# Redesigning a nanobody against a PqqD family protein

The target was a PqqD family protein from Halobacteriovorax.

Target sequence: MESQLDNLYPVKKGKLAKDKDENFMLLNSEGKAYSTNSAILLIWELCSGESSVTQLCNELRANSKNNSVDLTEKVSEIIEKLNKAKLVEFKRLEH

Starting nanobody, numbered sequentially along the chain: QVKLQESGGGLVQPGESLTLSCAVSVRIFELFTMGWYRQAPGKQREMVASIATDGLTAYLDSVKGRFTVSRDNTKNTVKLQMNSLKPEDTAIYYCNARNSTPDGTYDYWGQGTQVTVSS

Backbone model:
Amino acid sequence: MESQLDNLYPVKKGKLAKDKDENFMLLNSEGKAYSTNSAILLIWELCSGESSVTQLCNELRANSKNNSVDLTEKVSEIIEKLNKAKLVEFKRLEH
Amino acid sequence: QVKLQESGGGLVQPGESLTLSCAVSVRIFELFTMGWYRQAPGKQREMVASIATDGLTAYLDSVKGRFTVSRDNTKNTVKLQMNSLKPEDTAIYYCNARNSTPDGTYDYWGQGTQVTVSS
């Protein structure tokens, strides 16, 4: 399970926008809008394609202060939701 | 990556002013509470000033009236105007970006900039 996360390199897709109430939302390539929050936006912003899911979890854990929950499960869950919404795609490792 | 870079530190005389600046490399900058912390040799790091996402500020009692924190969400910068500097203000000053959610609090720190007020 964790070794598979070492090979997944999420790349953020779509764009950041605001609704009429100034709340952030994410728009995928199909123009579909998704409501979001600070945690999802942070994870999405960090999905540059240069870090595996494992490396992203390590970065978040290293910068976490007081609310350490099992970050691997939470981060993986958020990235999967983003992928299903076409807001993240996975980059394949080339040899 | 969330990267913070401080600038504006230096050596000054008591009563003089300095402006510290922190550039933050993230598009969601306006969702971070920004802060200035300082640490003198042999002391614990202490919060000096903070500015929330809605612009609400807070200050260490000893700097109230002398220091002013501000942010520019279009330039992704936070500034600390330090007036009437005193020798006890001598420290390394760190920029902090805090993302607080129900799922966790994440802190990002700059490398710091030295402020020295001669005695």
């Amino acid at each position: 399970m964790e070794s598979q996360l070492d090979n997944l390199y999420p790349v953020k897709k779509g764009k950041l926008a605001k609704d009429k109430d100034e709340n952030f939302m994410l728009l995928n390539s199909e123009g579909k809008a998704y409501s979001t929050n600070s945690a999802i936006l942070l994870i999405w912003e960090l999905c540059s394609g240069e870090s595996s899911v494992t490396q992203l979890c390590n970065e978040l854990r290293a910068n976490s202060k007081n609310n350490s929950v099992d970050l691997t499960e939470k981060v993986s869950e958020i990235i999967e939701k983003l992928n299903k919404a076409k807001l993240v795609e996975f980059k394949r490792l080339e040899h | 990556q969330v990267k913070l870079q401080e600038s504006g530190g230096g050596l000054v005389q008591p009563g003089e002013s300095l402006t510290l600046s922190c550039a933050v490399s993230v598009r969601i900058f306006e969702l971070f509470t920004m802060g200035w912390y300082r640490q003198a040799p042999g002391k614990q790091r202490e919060m000096v000033a903070s500015i929330a996402t809605d612009g609400l500020t807070a200050y260490l009692d000893s700097v109230k009236g002398r220091f002013t924190v501000s942010r520019d969400n279009t330039k992704n910068t936070v500034k600390l105007q330090m007036n009437s500097l005193k020798p006890e203000d001598t420290a390394i000053y760190y920029c902090n970006a805090r993302n607080s959610t129900p799922d966790g609090t994440y802190d990002y720190w700059g490398q710091g900039t030295q402020v020295t007020v001669s005695s």

All structures and binding outcomes here were predicted by computer rather than measured.

1. The first candidate, Asn99Gln/Thr105Asn in the nanobody's CDR3 loop, was inferior by the score to the starting design, which remained the baseline. Both swaps kept their side chains polar and uncharged. Neither design could be placed reliably on the target, so contacts could not explain the difference.

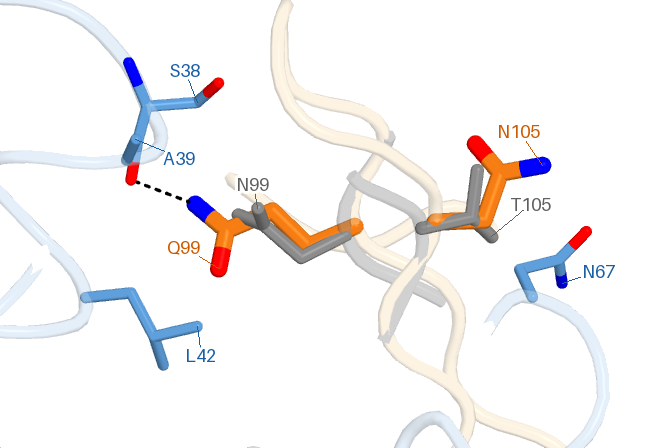
Asn99Gln/Thr105Asn near target Ser38, Ala39, Leu42 and Asn67, with old side chains gray, new ones orange and target residues blue. Only one of the repeated predictions is pictured each time, with dashes for its possible hydrogen bonds; only those that persist from model to model count as bonds in the text.

2. Glu30Val/Thr101Ile reduced predicted binding. It replaced an acid in CDR1 and a small polar residue in CDR3 with branched hydrophobic side chains. The added nonpolar surface brought no well-defined binding position, leaving the cause of the decline unclear.

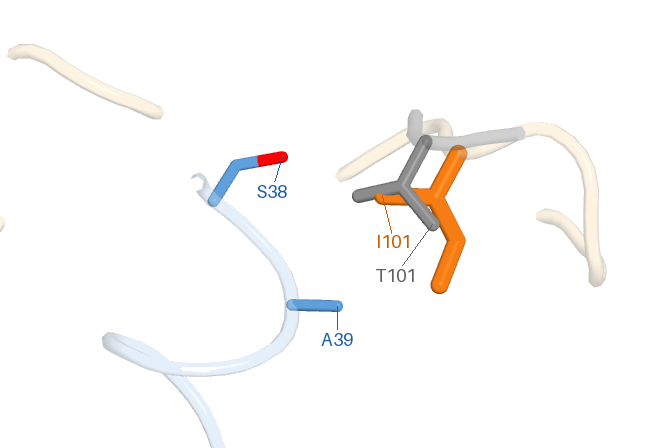
Thr101Ile beside target Ser38 and Ala39.

3. In CDR1, Ile28Val/Glu30Arg was predicted to be deleterious. One swap shortened a hydrophobic side chain and the other reversed a charge. With the arrangement of the two proteins still uncertain, no particular interaction could be blamed.

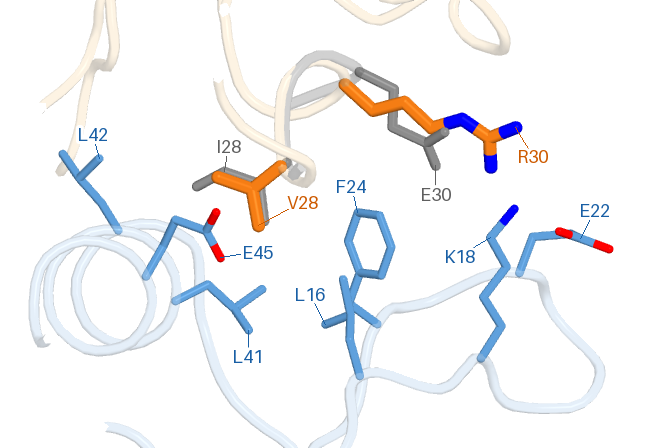
Ile28Val/Glu30Arg among target Lys18, Phe24, Leu41, Leu42 and Glu45.

4. Asp107Glu/Tyr108Ser, in CDR3, improved predicted binding and became the baseline. The nanobody now had a well-defined position, with Glu107 forming a backbone-to-backbone hydrogen bond with target Asn63 and a salt bridge with target Lys65. Its neighbor Ser108 made no consistent contact. Glutamate's extra reach may have suited the lysine, although the two swaps were not tested separately.

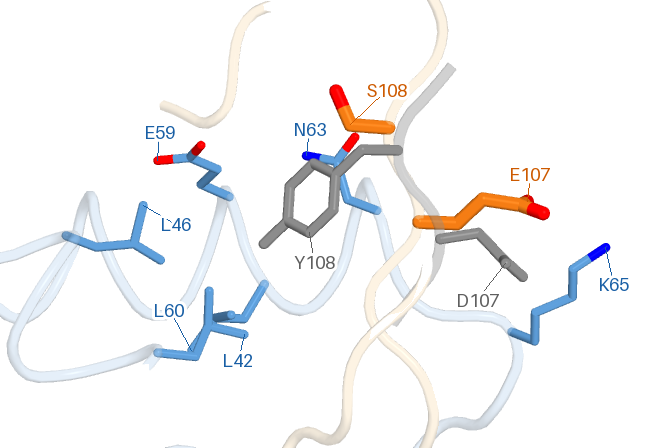
Asp107Glu/Tyr108Ser near target Leu42, Leu60, Asn63 and Lys65.

5. With Ile28Trp/Thr101Tyr, predicted binding was greatly reduced. In the baseline, CDR1's Ile28 nestled against target Leu16, Leu41, Leu42 and Glu45, while CDR3's Thr101 only grazed the surface. The candidate had no reliable placement. The larger aromatic rings may have crowded the interface, especially where isoleucine already had close neighbors.

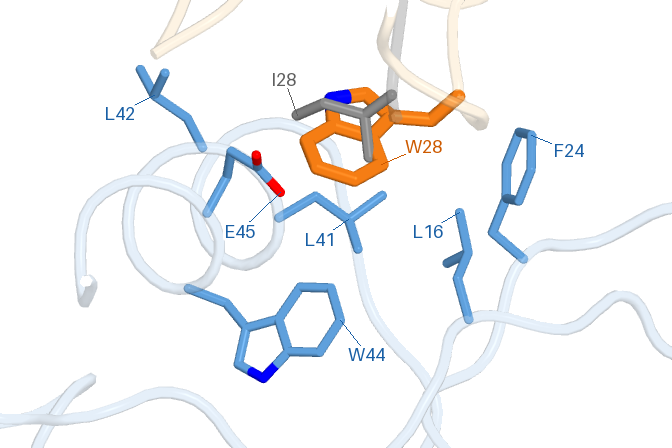
Ile28Trp among target Leu16, Phe24, Leu41, Leu42, Trp44 and Glu45.

6. The CDR3 pair Thr105Val/Tyr106Phe was inferior by the score. Thr105 had shared a backbone hydrogen bond with target Lys65, and Tyr106 had rested against target Leu42, Leu60 and Asn63. Each swap removed a hydroxyl while roughly preserving shape, yet the binding position became uncertain. The old contacts did not explain why.

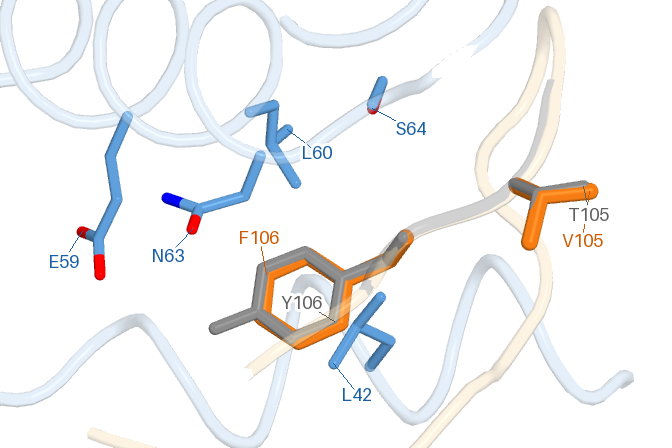
Thr105Val/Tyr106Phe near target Leu42, Leu60, Asn63 and Ser64.

7. Gly104Phe/Tyr106Phe, also in CDR3, was predicted to be beneficial and was carried forward. Gly104 had only brushed target Asn66, whereas Phe104 lay against target Leu42, Ile43, Leu60 and Leu71. Nearby, Phe106 met target Leu42, Leu46 and Leu60. Since Tyr106Phe had also appeared in the previous candidate, covering this hydrophobic patch with a new ring at 104 was a plausible source of the gain. However, the whole nanobody shifted too, gaining contacts through its Gln1 and Arg27 while losing CDR1 contacts with target Lys18 and Phe24, among others.

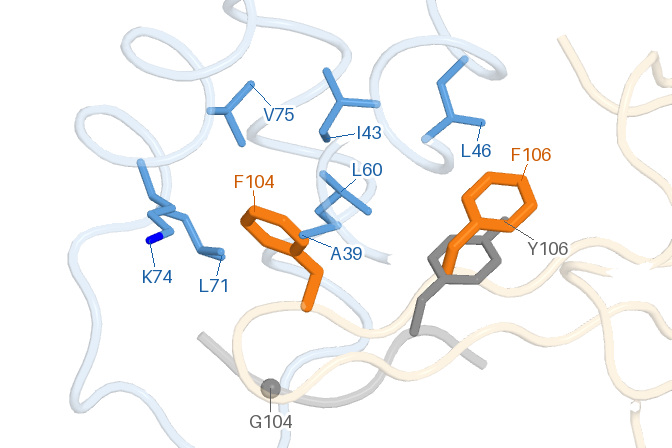
Gly104Phe/Tyr106Phe among target Ile43, Leu46, Leu60 and Leu71.

8. Arg27Glu/Phe104Tyr was far inferior by the score. CDR1's Arg27, despite sitting near the like charge of target Lys12, had leaned on that lysine and target Trp44 and formed hydrogen bonds with target Gly14 and Glu45. Phe104 had occupied nonpolar surroundings. The candidate could not be positioned with confidence, perhaps because of the charge reversal, the cost of burying a hydroxyl, or both.

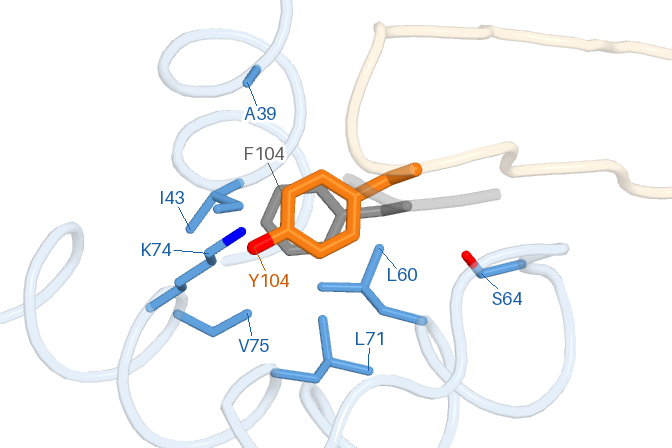
Phe104Tyr among target Ala39, Ile43, Leu60, Leu71 and Val75.

9. Thr105Val/Ser108Tyr improved predicted binding and gave a new baseline. In CDR3, Thr105 had touched target Asn63, whereas Val105 lay along target Lys65 and shared a backbone hydrogen bond with it. The restored Tyr108 reached target Asn63, where serine had made no lasting contact. CDR1 also readjusted, forming salt bridges from Arg27 to target Glu45 and from Glu30 to target Lys18. Thr105Val had been part of a setback in candidate 6, so its value may have depended on its neighbors.

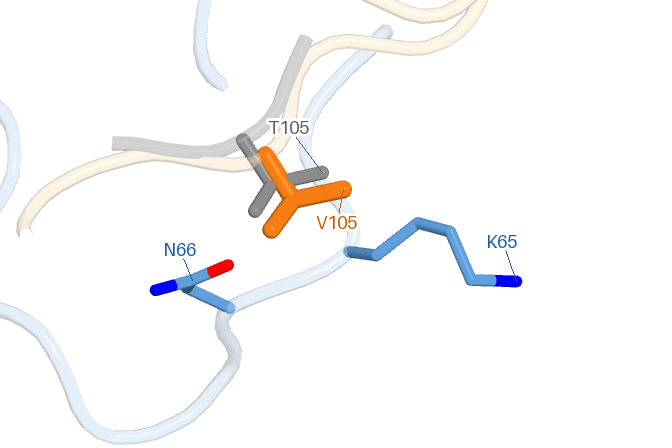
Thr105Val beside target Lys65 and Asn66, with the old binder laid onto the new pose.

10. Glu30Lys/Thr101Ala was predicted to be deleterious. Lys30 still touched target Phe24, but the salt bridge with target Lys18 gave way to two positive charges close together. Ala101 kept threonine's contacts with target Asn37 and Ala39. Charge repulsion seemed the likelier cause, though the nanobody's Asp103 also lost its salt bridge with target Lys74.

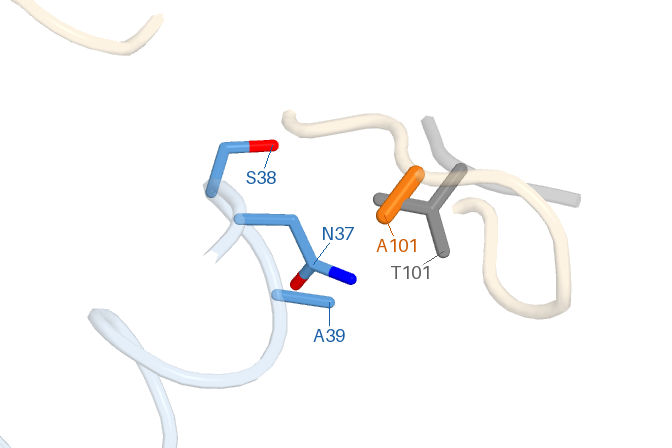
Thr101Ala beside target Asn37, Ser38 and Ala39.

11. Leu31Tyr/Phe106Tyr sharply reduced predicted binding. CDR1's Leu31 had fitted against target Phe24, Ser38 and Leu41, and CDR3's Phe106 against target Leu42, Leu60, Ser64 and Leu71. No dependable arrangement remained after the swaps. Both sites were largely hydrophobic and may have had little tolerance for extra bulk or a hydroxyl needing a hydrogen-bond partner.

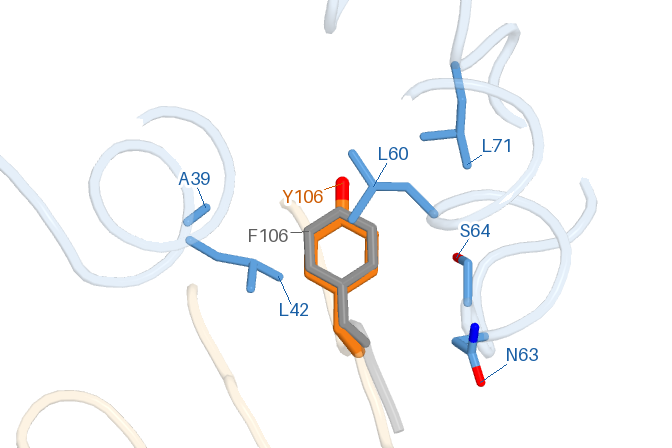
Phe106Tyr among target Leu42, Leu60, Ser64 and Leu71.

12. Glu30Asp/Asp103Ala left predicted binding essentially unchanged, and the baseline stood. The shorter Asp30 preserved both the salt bridge with target Lys18 and the contact with target Phe24. Ala103 gave up CDR3's salt bridge with target Lys74 and only skimmed target Asn66. This suggested that either acid could serve at 30 and that the bridge from 103 was dispensable, unless opposing effects had canceled out.

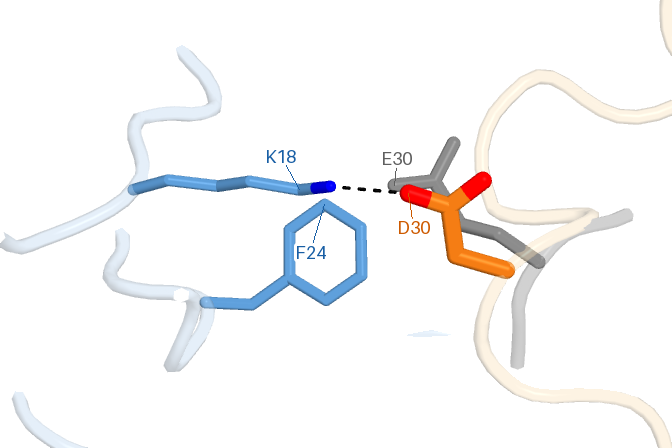
Glu30Asp beside target Lys18 and Phe24.

13. The CDR3 swaps Asp103Ser/Val105Lys were inferior by the score. Ser103 traded the salt bridge with target Lys74 for a backbone hydrogen bond to target Asn66. Lys105 retained the backbone bond with target Lys65 but lost valine's snug fit against it. Elsewhere, the nanobody's Phe32 lost touch with target Leu42, and its Asn99 with target Ser38. Because removing Asp103 had just been tolerated, suspicion fell mainly on putting one lysine beside another.

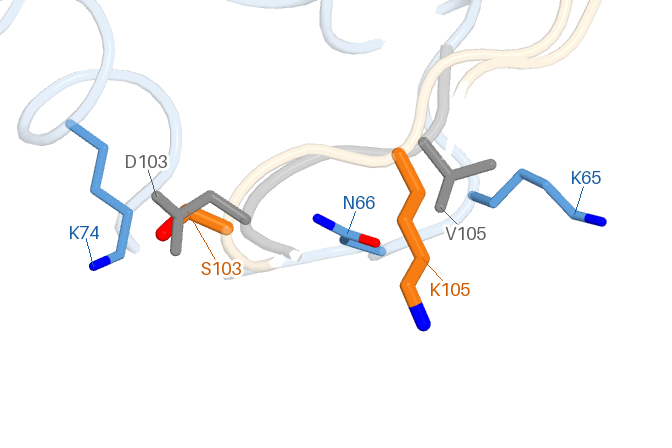
Asp103Ser/Val105Lys near target Lys65, Asn66 and Lys74.

14. With Ser100Gln/Phe104Tyr in CDR3, predicted binding was reduced. Position 100 made only glancing contact with target Ser38 either way. Phe104 had by now settled among target Ala39, Leu71, Lys74, Val75 and Ile78, but tyrosine kept only Leu71 and Lys74 of these, and the neighboring Asp103 lost its salt bridge. The hydroxyl probably made the ring a poorer match for this mostly nonpolar pocket.

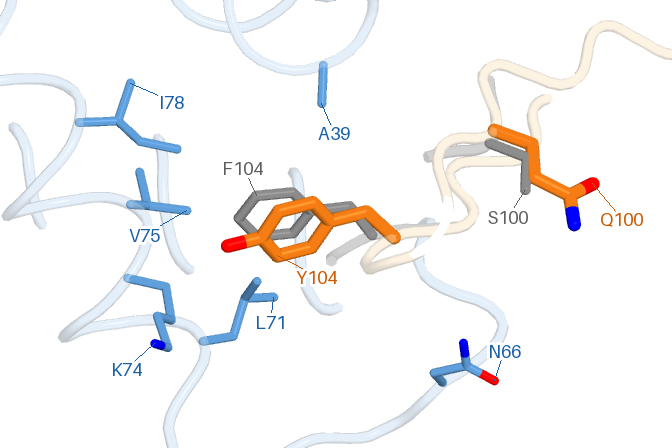
Ser100Gln/Phe104Tyr with target Ala39, Leu71, Lys74, Val75 and Ile78.

15. Ala58Ser/Asn99Leu was superior by the score and became the baseline. Position 58, in CDR2, had no persistent target contact before or after. In CDR3, Asn99 had hydrogen-bonded to target Ser38 and touched target Leu42. Leu99 gave up the hydrogen bonds but stayed against both residues and added target Ala39. Better hydrophobic packing on this helix was the likely benefit, though an indirect effect of Ser58 could not be excluded.

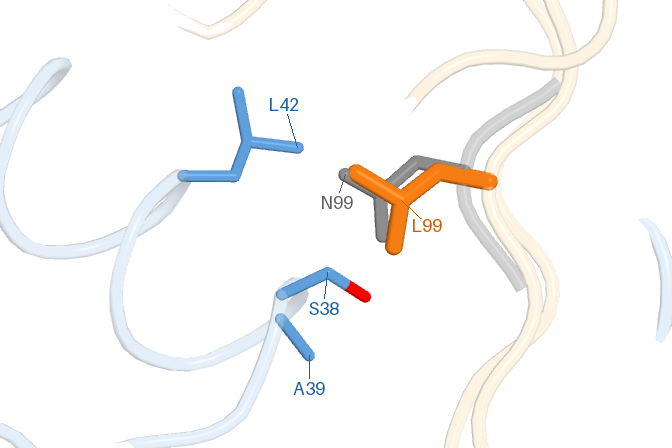
Asn99Leu beside target Ser38, Ala39 and Leu42.

16. Ile28Thr/Phe104Ile was predicted to be deleterious. In CDR1, Thr28 gained hydrogen bonds with target Glu45 but lost isoleucine's contact with target Leu42. In CDR3, Ile104 touched target Leu71 and Lys74 without reaching target Ala39, Val75 or Ile78 as phenylalanine had. Reduced hydrophobic coverage at either site may have outweighed the new polar bonds.

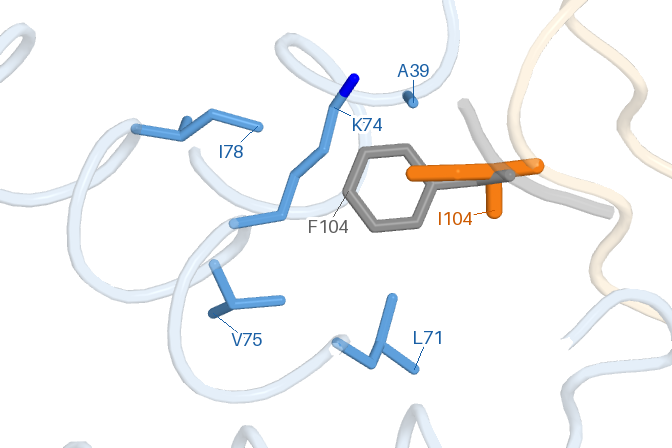
Phe104Ile among target Ala39, Leu71, Lys74, Val75 and Ile78.

17. Arg98Ser/Tyr108Ala, at the two ends of CDR3, reduced predicted binding. Arg98 had placed a positive charge near target Lys65, while Tyr108 had rested on target Leu42 and Asn63. Neither smaller replacement held a contact, and CDR1's Ile28 and Phe32 also parted from target Leu42. Any relief of repulsion was apparently too small to offset the lost packing.

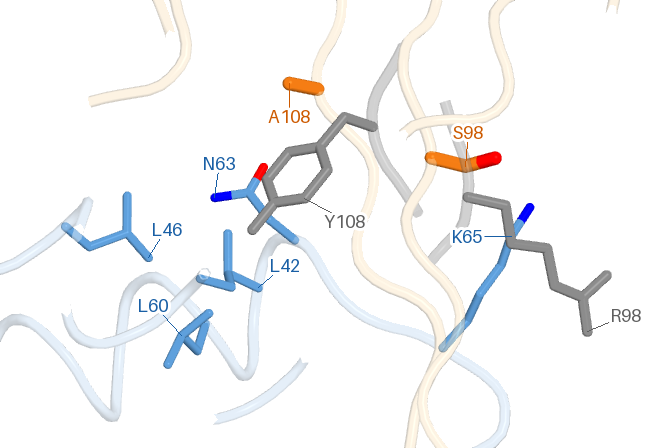
Arg98Ser/Tyr108Ala near target Leu42, Asn63 and Lys65.

18. The CDR1 pair Val26His/Arg27Gln was inferior by the score. Both original residues had pressed against target Glu45, with Arg27 also forming a salt bridge to it. His26 made no sustained contact, and Gln27 scarcely reached the glutamate. Losing the charge pair and its surrounding packing was a plausible explanation, even though the nanobody's Ile28 picked up a contact with that same glutamate.

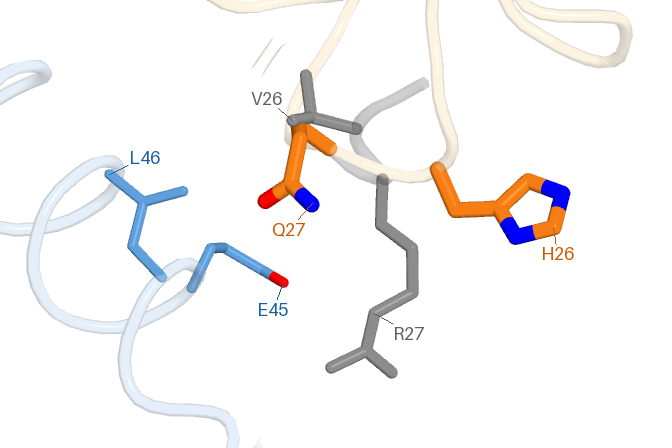
Val26His/Arg27Gln near target Glu45 and Leu46, with the old binder laid onto the new pose.

The best design overall was candidate 15, which differed from the start by Ala58Ser/Asn99Leu/Gly104Phe/Thr105Val/Tyr106Phe/Asp107Glu. It was far superior to the starting nanobody by the score, and its interface was predicted with confidence.

Final sequence: QVKLQESGGGLVQPGESLTLSCAVSVRIFELFTMGWYRQAPGKQREMVASIATDGLTSYLDSVKGRFTVSRDNTKNTVKLQMNSLKPEDTAIYYCNARLSTPDFVFEYWGQGTQVTVSS

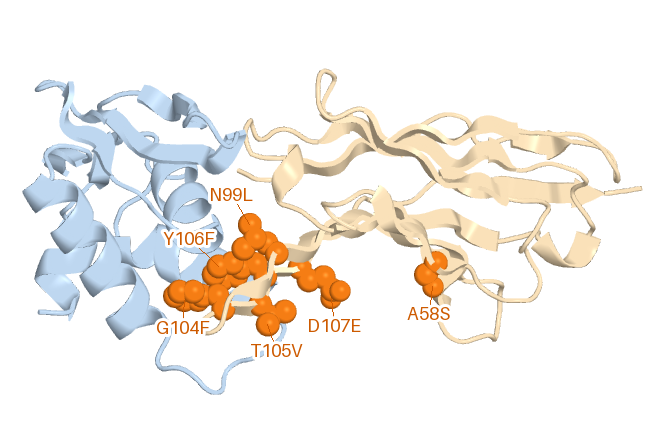
The whole final complex, with the target pale blue, the binder pale orange and side chains that differ from the start as orange spheres.

Because swaps always came in pairs, preferences at single positions remained inferences. Above all, the predictions favored a hydrophobic CDR3 spread over the target's helices. Leu99 covered target Ala39 and Leu42, Phe104 reached target Ala39, Val75 and Ile78, Phe106 met target Leu42 and Leu60, and Tyr108 rested on target Leu42 and Asn63. Alongside them, Val105 and Glu107 formed backbone hydrogen bonds with target Lys65 and Asn63, respectively. CDR1 extended the nonpolar surface through Ile28, Leu31 and Phe32.

Around that core, the predictions favored complementary charges: Arg27 facing target Glu45, either acid at 30 facing target Lys18, and Glu107 facing target Lys65. The bridge from Asp103 to target Lys74 appeared optional.

They disfavored candidates with reversed charges at nanobody positions 27 or 30, lysine at 105, large aromatics at 28 or 31, or smaller replacements for Ile28 and Phe104. Once the hydrophobic core had formed, they consistently favored designs that kept phenylalanine rather than tyrosine at both 104 and 106.